The target is a putative toxin-antitoxin system toxin component of the PIN family, from Archaea.

Target sequence: MRVVVDTNVLISALVGHGKPRRLLTELLERHQIVSSPQMLAEFVEVMSREKFAEVGRSRLASFLSILVRRATIVSVKHTRRVIAQDPEDDMVLSTALKASASCIVSGDEHLLGLKSFRGVKIVTVEEMLETLGPRTAAS

Starting nanobody, numbered sequentially along the chain: QLQLVESGGGLVQAGGSMRLSCAASGFIRSSAIGWHRQAPGKQRELVAKIERGKTDYDDSVKGRFTISRDNTKNTVYLQMNSLKVEDTAVYYCAAQTRYSEYGLVYWGQGTQVTVSS

A model of the two together, with the target as the first chain:
Amino acid sequence: MRVVVDTNVLISALVGHGKPRRLLTELLERHQIVSSPQMLAEFVEVMSREKFAEVGRSRLASFLSILVRRATIVSVKHTRRVIAQDPEDDMVLSTALKASASCIVSGDEHLLGLKSFRGVKIVTVEEMLETLGPRTAAS
Amino acid sequence: QLQLVESGGGLVQAGGSMRLSCAASGFIRSSAIGWHRQAPGKQRELVAKIERGKTDYDDSVKGRFTISRDNTKNTVYLQMNSLKVEDTAVYYCAAQTRYSEYGLVYWGQGTQVTVSS
């Protein structure tokens, strides 16, 4: 399964030990994360803020190295226009369409409110875990 | 990294109109984009903001100013009508990202608006 992981989920997976981290581990091991340079740049920019100083540059660098090595990175600079009511979501939607993703996993209520876009499902971390491994979600 | 560039400022007579533009370059998703102003000797104040299509205005500019966004150009506009001398200030574009609680807010360098009587 090809999955776009929104920045808020990547942050939660890096800094926490709950469902976002478990989901990211499953995606890295058994599925295909897809992304774009712009989405990765957003993640790095957020993680550079002082609030995340305790994470440390080494841990961030290792996490980013795994993402870059394992993810499919697509260029979106000349993709067809994504027609959404909110231009802030266009990069995420364009990445998913360009990479032929099945799903976007996000915690963003505005993006989740679309439910789907041109065949791409937009789901929470919990919904994604249920799709990938119902027994894991029940334990 | 997001960069914001304001344009459209200048000198205008009272009662006149002017449109400011804020062009964003780079990509970081923002929850709100707005205009602030700082008159000489005063603190910077919010004038107007747009967040996912919802607009909000300071009472001093309601009915005279309109904020809008061109999704195709990644540009936010401030249409200013019925300008008063009191509207004289440096106008700043600001992007409050959805990560602003982590300190991720961006400011333009500002554009001067001068309203003469």
């Amino acid at each position: 399964m090809r999955v776009v992981v929104d920045t808020n989920v990547l942050i939660s997976a890096l800094v926490g030990h709950g469902k976002p981290r478990r989901l990211l581990t499953e995606l890295l091991e058994r599925h295909q994360i897809v992304s774009s340079p712009q989405m990765l740049a957003e993640f790095v920019e957020v993680m550079s803020r002082e609030k995340f100083a305790e994470v440390g540059r080494s841990r961030l660098a290792s996490f980013l190295s795994i993402l870059v090595r394992r993810a499919t990175i697509v260029s979106v600079k000349h993709t067809r226009r994504v027609i959404a009511q909110d231009p802030e979501d266009d990069m995420v939607l364009s990445t998913a369409l360009k990479a032929s993703a099945s799903c976007i996993v996000s915690g963003d209520e505005h993006l989740l409110g679309l439910k789907s876009f041109r065949g791409v499902k937009i789901v929470t971390v919990e919904e994604m875990l249920e799709t990938l491994g119902p027994r894991t979600a029940a334990s | 990294q997001l960069q914001l560039v304001e344009s459209g400022g200048g000198l205008v007579q009272a009662g006149g109109s002017m449109r400011l533009s804020c062009a964003a370059s780079g990509f970081i998703r923002s929850s709100a984009i707005g205009w602030h102003r700082q008159a000489p000797g005063k603190q910077r104040e919010l004038v107007a903001k747009i967040e996912r299509g919802k607009t909000d205005y300071d009472d001093s500019v309601k009915g005279r100013f309109t904020i809008s966004r061109d999704n195709t150009k990644n540009t936010v506009y401030l249409q200013m009508n019925s300008l008063k001398v009191e509207d004289t200030a440096v106008y700043y574009c600001a992007a409050q990202t959805r990560y602003s609680e982590y300190g991720l807010v961006y400011w333009g360098q500002g554009t001067q608006v001068t309203v003469s009587s």

All structures and outcomes here are computed, with each replacement judged by its predicted interface and not by experiment.

## Mutant 1: positions 27 and 52

The binder changes phenylalanine 27 to threonine and arginine 52 to histidine. Phe27, in CDR1, rests against target Gln38 and Met91. Arg52, in CDR2, forms salt bridges with target Asp86 and Asp108 and a hydrogen bond to His110.

The mutant ranks lower than the starting design, which remains the parent sequence. It cannot be placed reliably on the target. Losing the aromatic ring, the charge or both could be responsible.

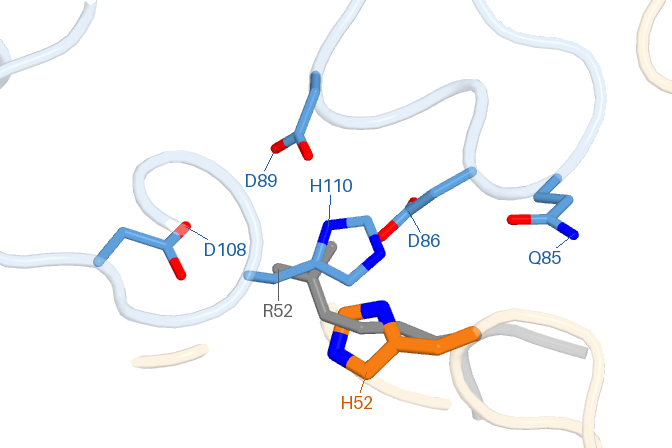
Arginine 52 to histidine near target Asp86, Asp108 and His110, with the old side chain gray, the new one orange and the target's residues blue. Here and below, any dashes link polar atoms that lie close in one sampled model; the discussion ignores those that don't recur across predictions.

## Mutant 2: positions 99 and 106

Both replacements fall in CDR3: tyrosine 99 to isoleucine and tyrosine 106 to lysine. Tyr99 lies against target Thr7, Ile11, Glu42 and Val46, while Tyr106 hydrogen bonds to target Glu45.

This pair comes out behind in the prediction, with no dependable binding geometry. Isoleucine may cover the partly nonpolar patch less well than a ring, although its effect cannot be separated from the lysine's.

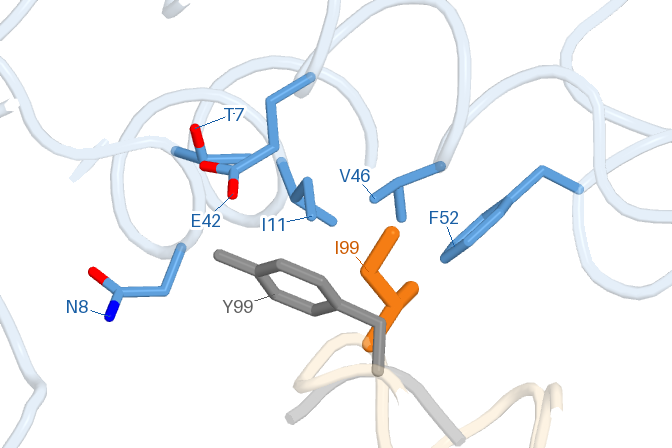
Tyrosine 99 to isoleucine, overlaid on the parent's pose beside target Thr7, Ile11, Glu42 and Val46.

## Mutant 3: positions 98 and 99

This mutant takes arginine 98 to tyrosine and tyrosine 99 to tryptophan. Arg98 pairs with target Asp89 and Asp108, and its CDR3 neighbor Tyr99 covers the patch around target Ile11.

It ranks below the parent sequence, and its placement is uncertain. Lost charge pairing and crowding by the larger tryptophan are both plausible causes.

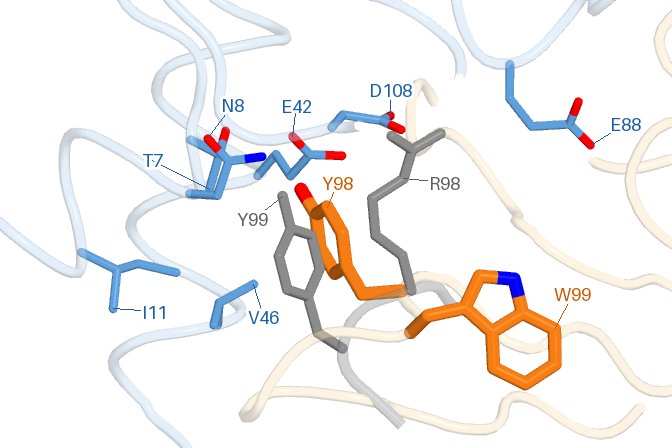
Arginine 98 to tyrosine and tyrosine 99 to tryptophan, overlaid on the parent's pose near target Ile11, Glu42 and Asp108.

## Mutant 4: position 28

The only replacement is isoleucine 28 to arginine, at a CDR1 position with no consistent target contact.

The prediction puts it behind and settles on no clear pose, so contacts do not explain the result. A long, charged side chain may suit this part of the loop poorly, despite the acidic target surface nearby.

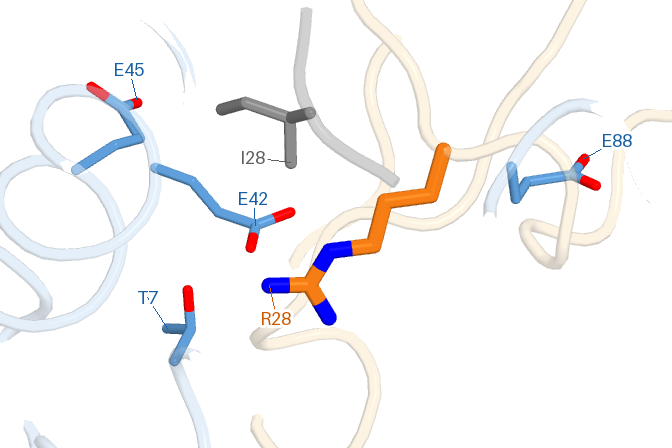
Isoleucine 28 to arginine, overlaid on the parent's pose near target Glu42, Glu45 and Glu88.

## Mutant 5: positions 29, 52 and 99

Each CDR receives a replacement: arginine 29 to leucine, arginine 52 to lysine and tyrosine 99 to arginine. Arg29 makes salt bridges to target Asp6 and Glu42, Arg52 does so to target Asp86 and Asp108, and Tyr99 meets the target's Ile11 patch.

The combination ranks lower, without a trustworthy pose. Leucine cannot form salt bridges, and arginine brings charge to a partly nonpolar patch, but no single cause is isolated.

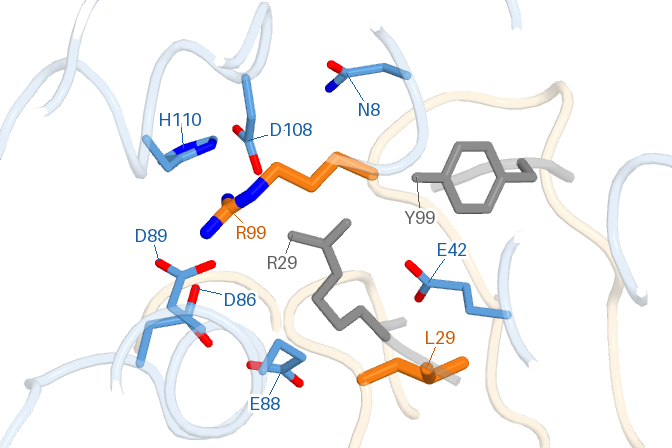
Arginine 29 to leucine and tyrosine 99 to arginine, overlaid on the parent's pose near target Asn8, Glu42 and Glu88.

## Mutant 6: positions 29 and 102

Arginine 29 to serine is paired with tyrosine 102 to proline. Besides its salt bridges, Arg29 leans on target Glu88. Tyr102, in CDR3, touches target Val46, Lys51 and Phe52.

The mutant falls behind the parent sequence, and its contacts cannot be read with confidence. Both new side chains are much shorter, and proline may also distort CDR3.

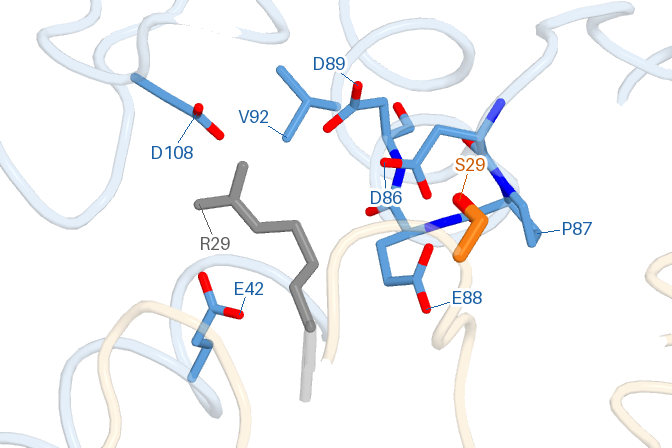
Arginine 29 to serine, overlaid on the parent's pose near target Glu42, Glu88 and Asp89.

## Mutant 7: position 52

Arginine 52 to histidine now appears alone, replacing the side chain that reaches target Asp86, Asp108 and His110.

It ranks about level, and the parent sequence is kept. His52 loses the salt bridges but hydrogen bonds to target Asp86 and rests on His110, which apparently compensates. This suggests that mutant 1 suffers from its Phe27 replacement, alone or in combination.

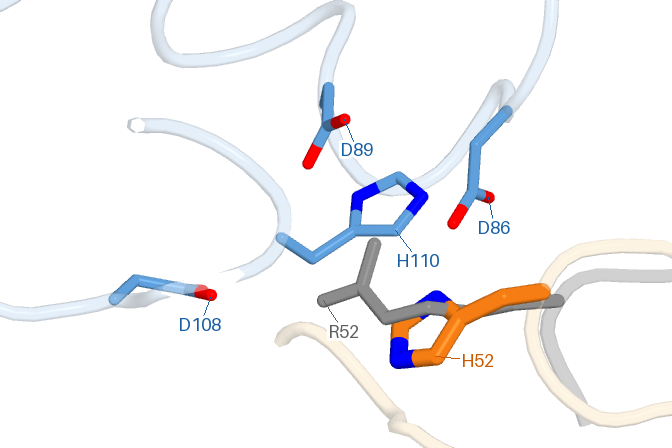
Arginine 52 to histidine beside target Asp86, Asp89, Asp108 and His110.

## Mutant 8: position 30

In CDR1, the replacement is serine 30 to isoleucine. Ser30 only grazes target Glu88.

The mutant comes out far ahead in the prediction and becomes the parent sequence. Ile30 lies against target Glu88 and makes a backbone hydrogen bond with it. Elsewhere, binder Tyr99 gains a hydrogen bond to target Glu42, while binder Phe27 leaves target Met91. The branched side chain may steady the loop while covering the nonpolar stem of Glu88.

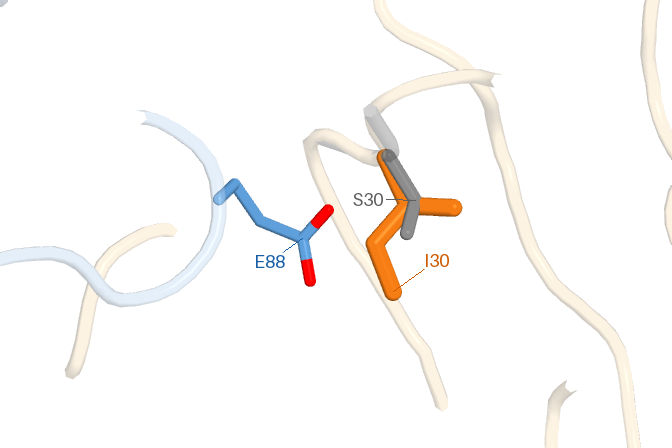
Serine 30 to isoleucine beside target Glu88.

## Mutant 9: position 28

Changing isoleucine 28 to valine trims a side chain that, in the current parent sequence, touches target Glu42 and Glu45.

This version ranks lower. Val28 contacts target Glu45 and Val46, while binder Tyr102 and Leu104 both lose contact with Val46. The cost may lie in that CDR3 rearrangement more than in valine itself.

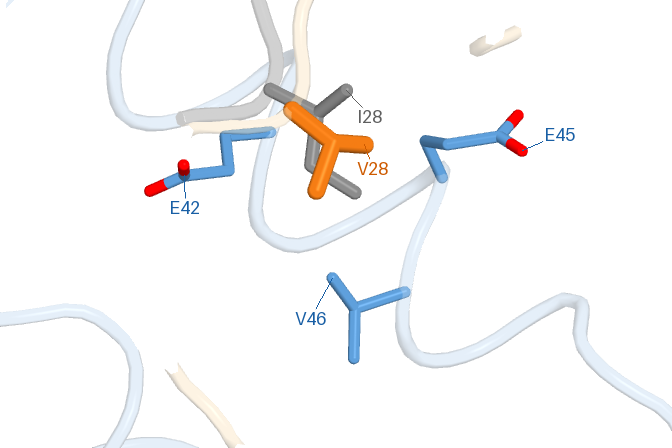
Isoleucine 28 to valine beside target Glu42, Glu45 and Val46.

## Mutant 10: position 105

Valine 105 to aspartate adds a negative charge at a CDR3 position that has no regular partner on the target.

The ranking is essentially unchanged, so the replacement is not kept. Asp105 only brushes target Arg49, probably too loosely to benefit from the opposite charge.

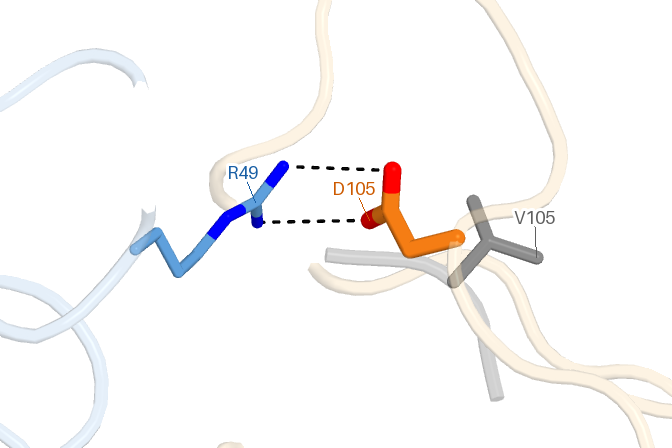
Valine 105 to aspartate near target Arg49.

## Mutant 11: positions 28, 100 and 103

Isoleucine 28 to valine is combined with serine 100 to glycine and glycine 103 to threonine. Ile28 touches target Glu42 and Glu45. In CDR3, Ser100 has no stable contact, and Gly103 makes a backbone hydrogen bond to target Arg49.

Together they rank higher, and all three enter the parent sequence. Binder Val28 and Phe27 gain backbone hydrogen bonds to target Glu45. Gly100 skims target Asn8, and the backbone bond at Thr103 moves to target Lys51. Binder Arg98 loses its salt bridges to target Asp86 and Asp89. Because Val28 alone ranks lower, the CDR3 replacements probably alter how the loops settle together, though their separate roles are unknown.

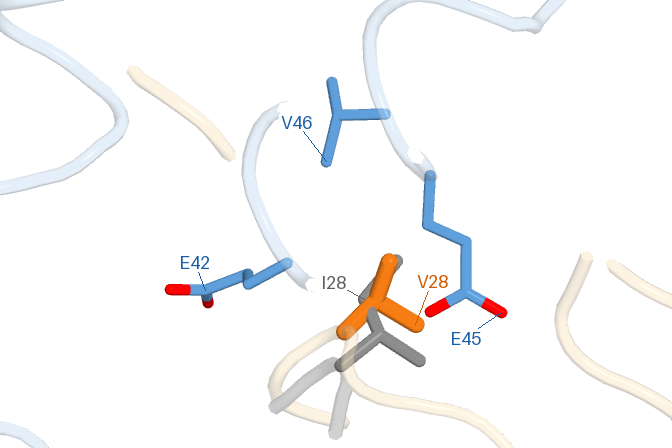
Isoleucine 28 to valine in this combination, with target Glu42, Glu45 and Val46.

## Mutant 12: position 99

The replacement is tyrosine 99 to threonine. Tyr99 now contacts target Thr7, Asn8, Ile11, Glu42 and Val46, and hydrogen bonds to Glu42.

The prediction places this mutant far behind. Thr99 retains only target Ile11 and Val46, and binder Leu2, Phe27 and Val28 lose their backbone bonds to target Glu45. Tyrosine's reach and hydroxyl appear to fill this patch and help position the neighboring loop.

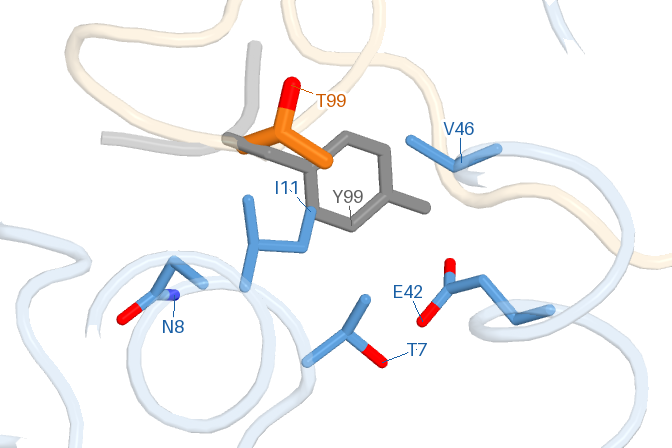
Tyrosine 99 to threonine among target Thr7, Asn8, Ile11, Glu42 and Val46.

## Mutant 13: positions 97 and 105

Threonine 97 to alanine accompanies valine 105 to aspartate in CDR3. Thr97 has no lasting target contact, while Val105 now makes a backbone hydrogen bond to target Arg49.

The pair comes out ahead and is carried forward. Ala97 remains off the interface and Asp105 keeps the backbone bond, so their own contacts do not explain the gain. Binder Arg29 and Leu104 add packing against target Glu42 and Val46, respectively, suggesting an indirect effect on loop shape.

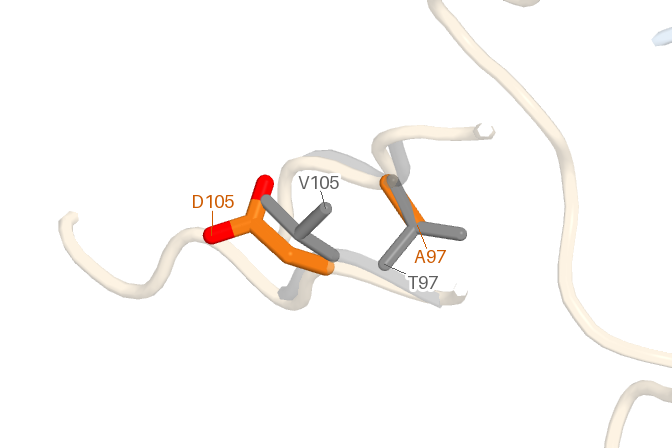
Threonine 97 to alanine and valine 105 to aspartate, with no target residue close enough to draw.

## Mutant 14: position 101

Glutamate 101 to proline alters a CDR3 residue that does not consistently touch the target.

The result is roughly a tie, and the parent sequence stays. Pro101 finds no partner either, and the loop seems to tolerate both the stiffer backbone and the lost charge.

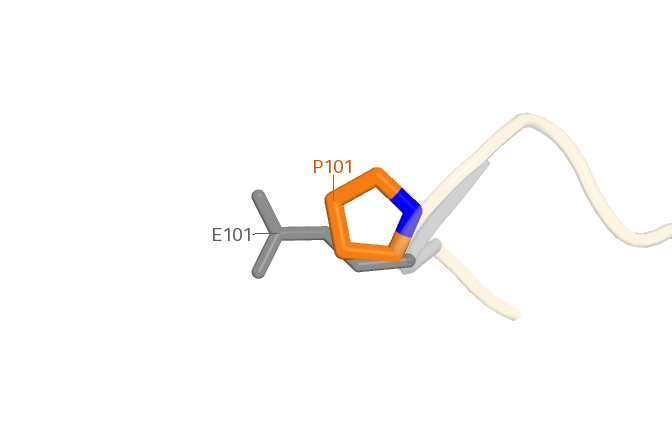
Glutamate 101 to proline, with no target residue within drawing range.

## Mutant 15: positions 26, 27 and 106

The replacements are glycine 26 to arginine, phenylalanine 27 to histidine and tyrosine 106 to tryptophan. Gly26 lightly touches target Glu45. Phe27 covers target Gln38, Ala41 and Glu42 and has a backbone bond to Glu45. Tyr106 lies against target Arg49 and hydrogen bonds to it.

The mutant ranks lower than the parent sequence. Neither Arg26 nor His27 holds a target contact, and Trp106 stays against Arg49 without the hydrogen bond. Disengagement of this CDR1 stretch is a likely contributor, although no replacement is tested alone.

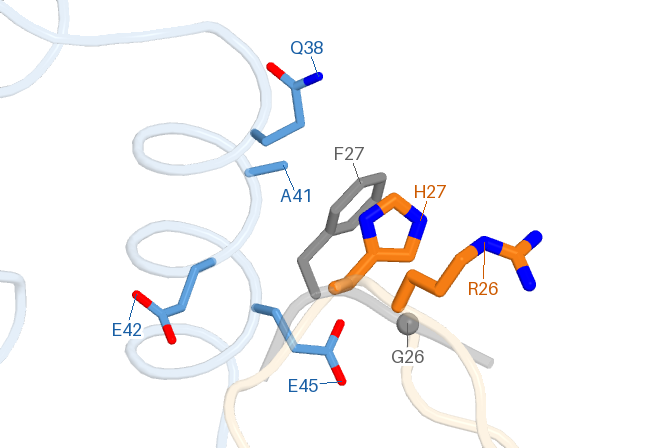
Glycine 26 to arginine and phenylalanine 27 to histidine near target Gln38, Ala41, Glu42 and Glu45.

## What the predictions favor

The best design is mutant 13, which ranks far higher than the start and has a confidently predicted interface. It carries Val28, Ile30, Ala97, Gly100, Thr103 and Asp105.

Final sequence: QLQLVESGGGLVQAGGSMRLSCAASGFVRISAIGWHRQAPGKQRELVAKIERGKTDYDDSVKGRFTISRDNTKNTVYLQMNSLKVEDTAVYYCAAQARYGEYTLDYWGQGTQVTVSS

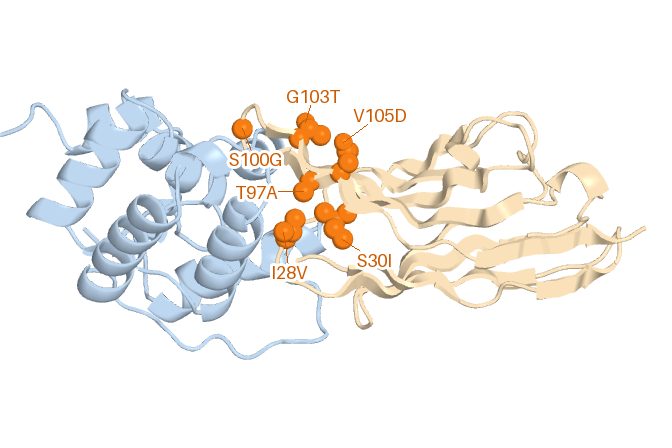
The final complex, with the target pale blue, the binder pale orange and side chains that differ from the start as orange spheres.

The predictions most clearly favor tyrosine at binder position 99, spanning the target's Ile11 and Val46 patch and bonding to Glu42, and a branched nonpolar residue, isoleucine, at position 30 beside target Glu88. Combined replacements give weaker support for a positive Arg29 facing target Asp6 and Glu42, and for aromatic side chains at binder positions 27, 102 and 106. Binder Leu104 adds nonpolar packing, and backbone hydrogen bonds tie CDR1 to target Glu45 and CDR3 to target Arg49 and Lys51.

Although the site is acidic, not every salt bridge appears necessary: binder position 52 accepts histidine as well as arginine. The predictions argue against shrinking Tyr99, placing arginine at position 28, and combinations that remove Phe27 or Arg29.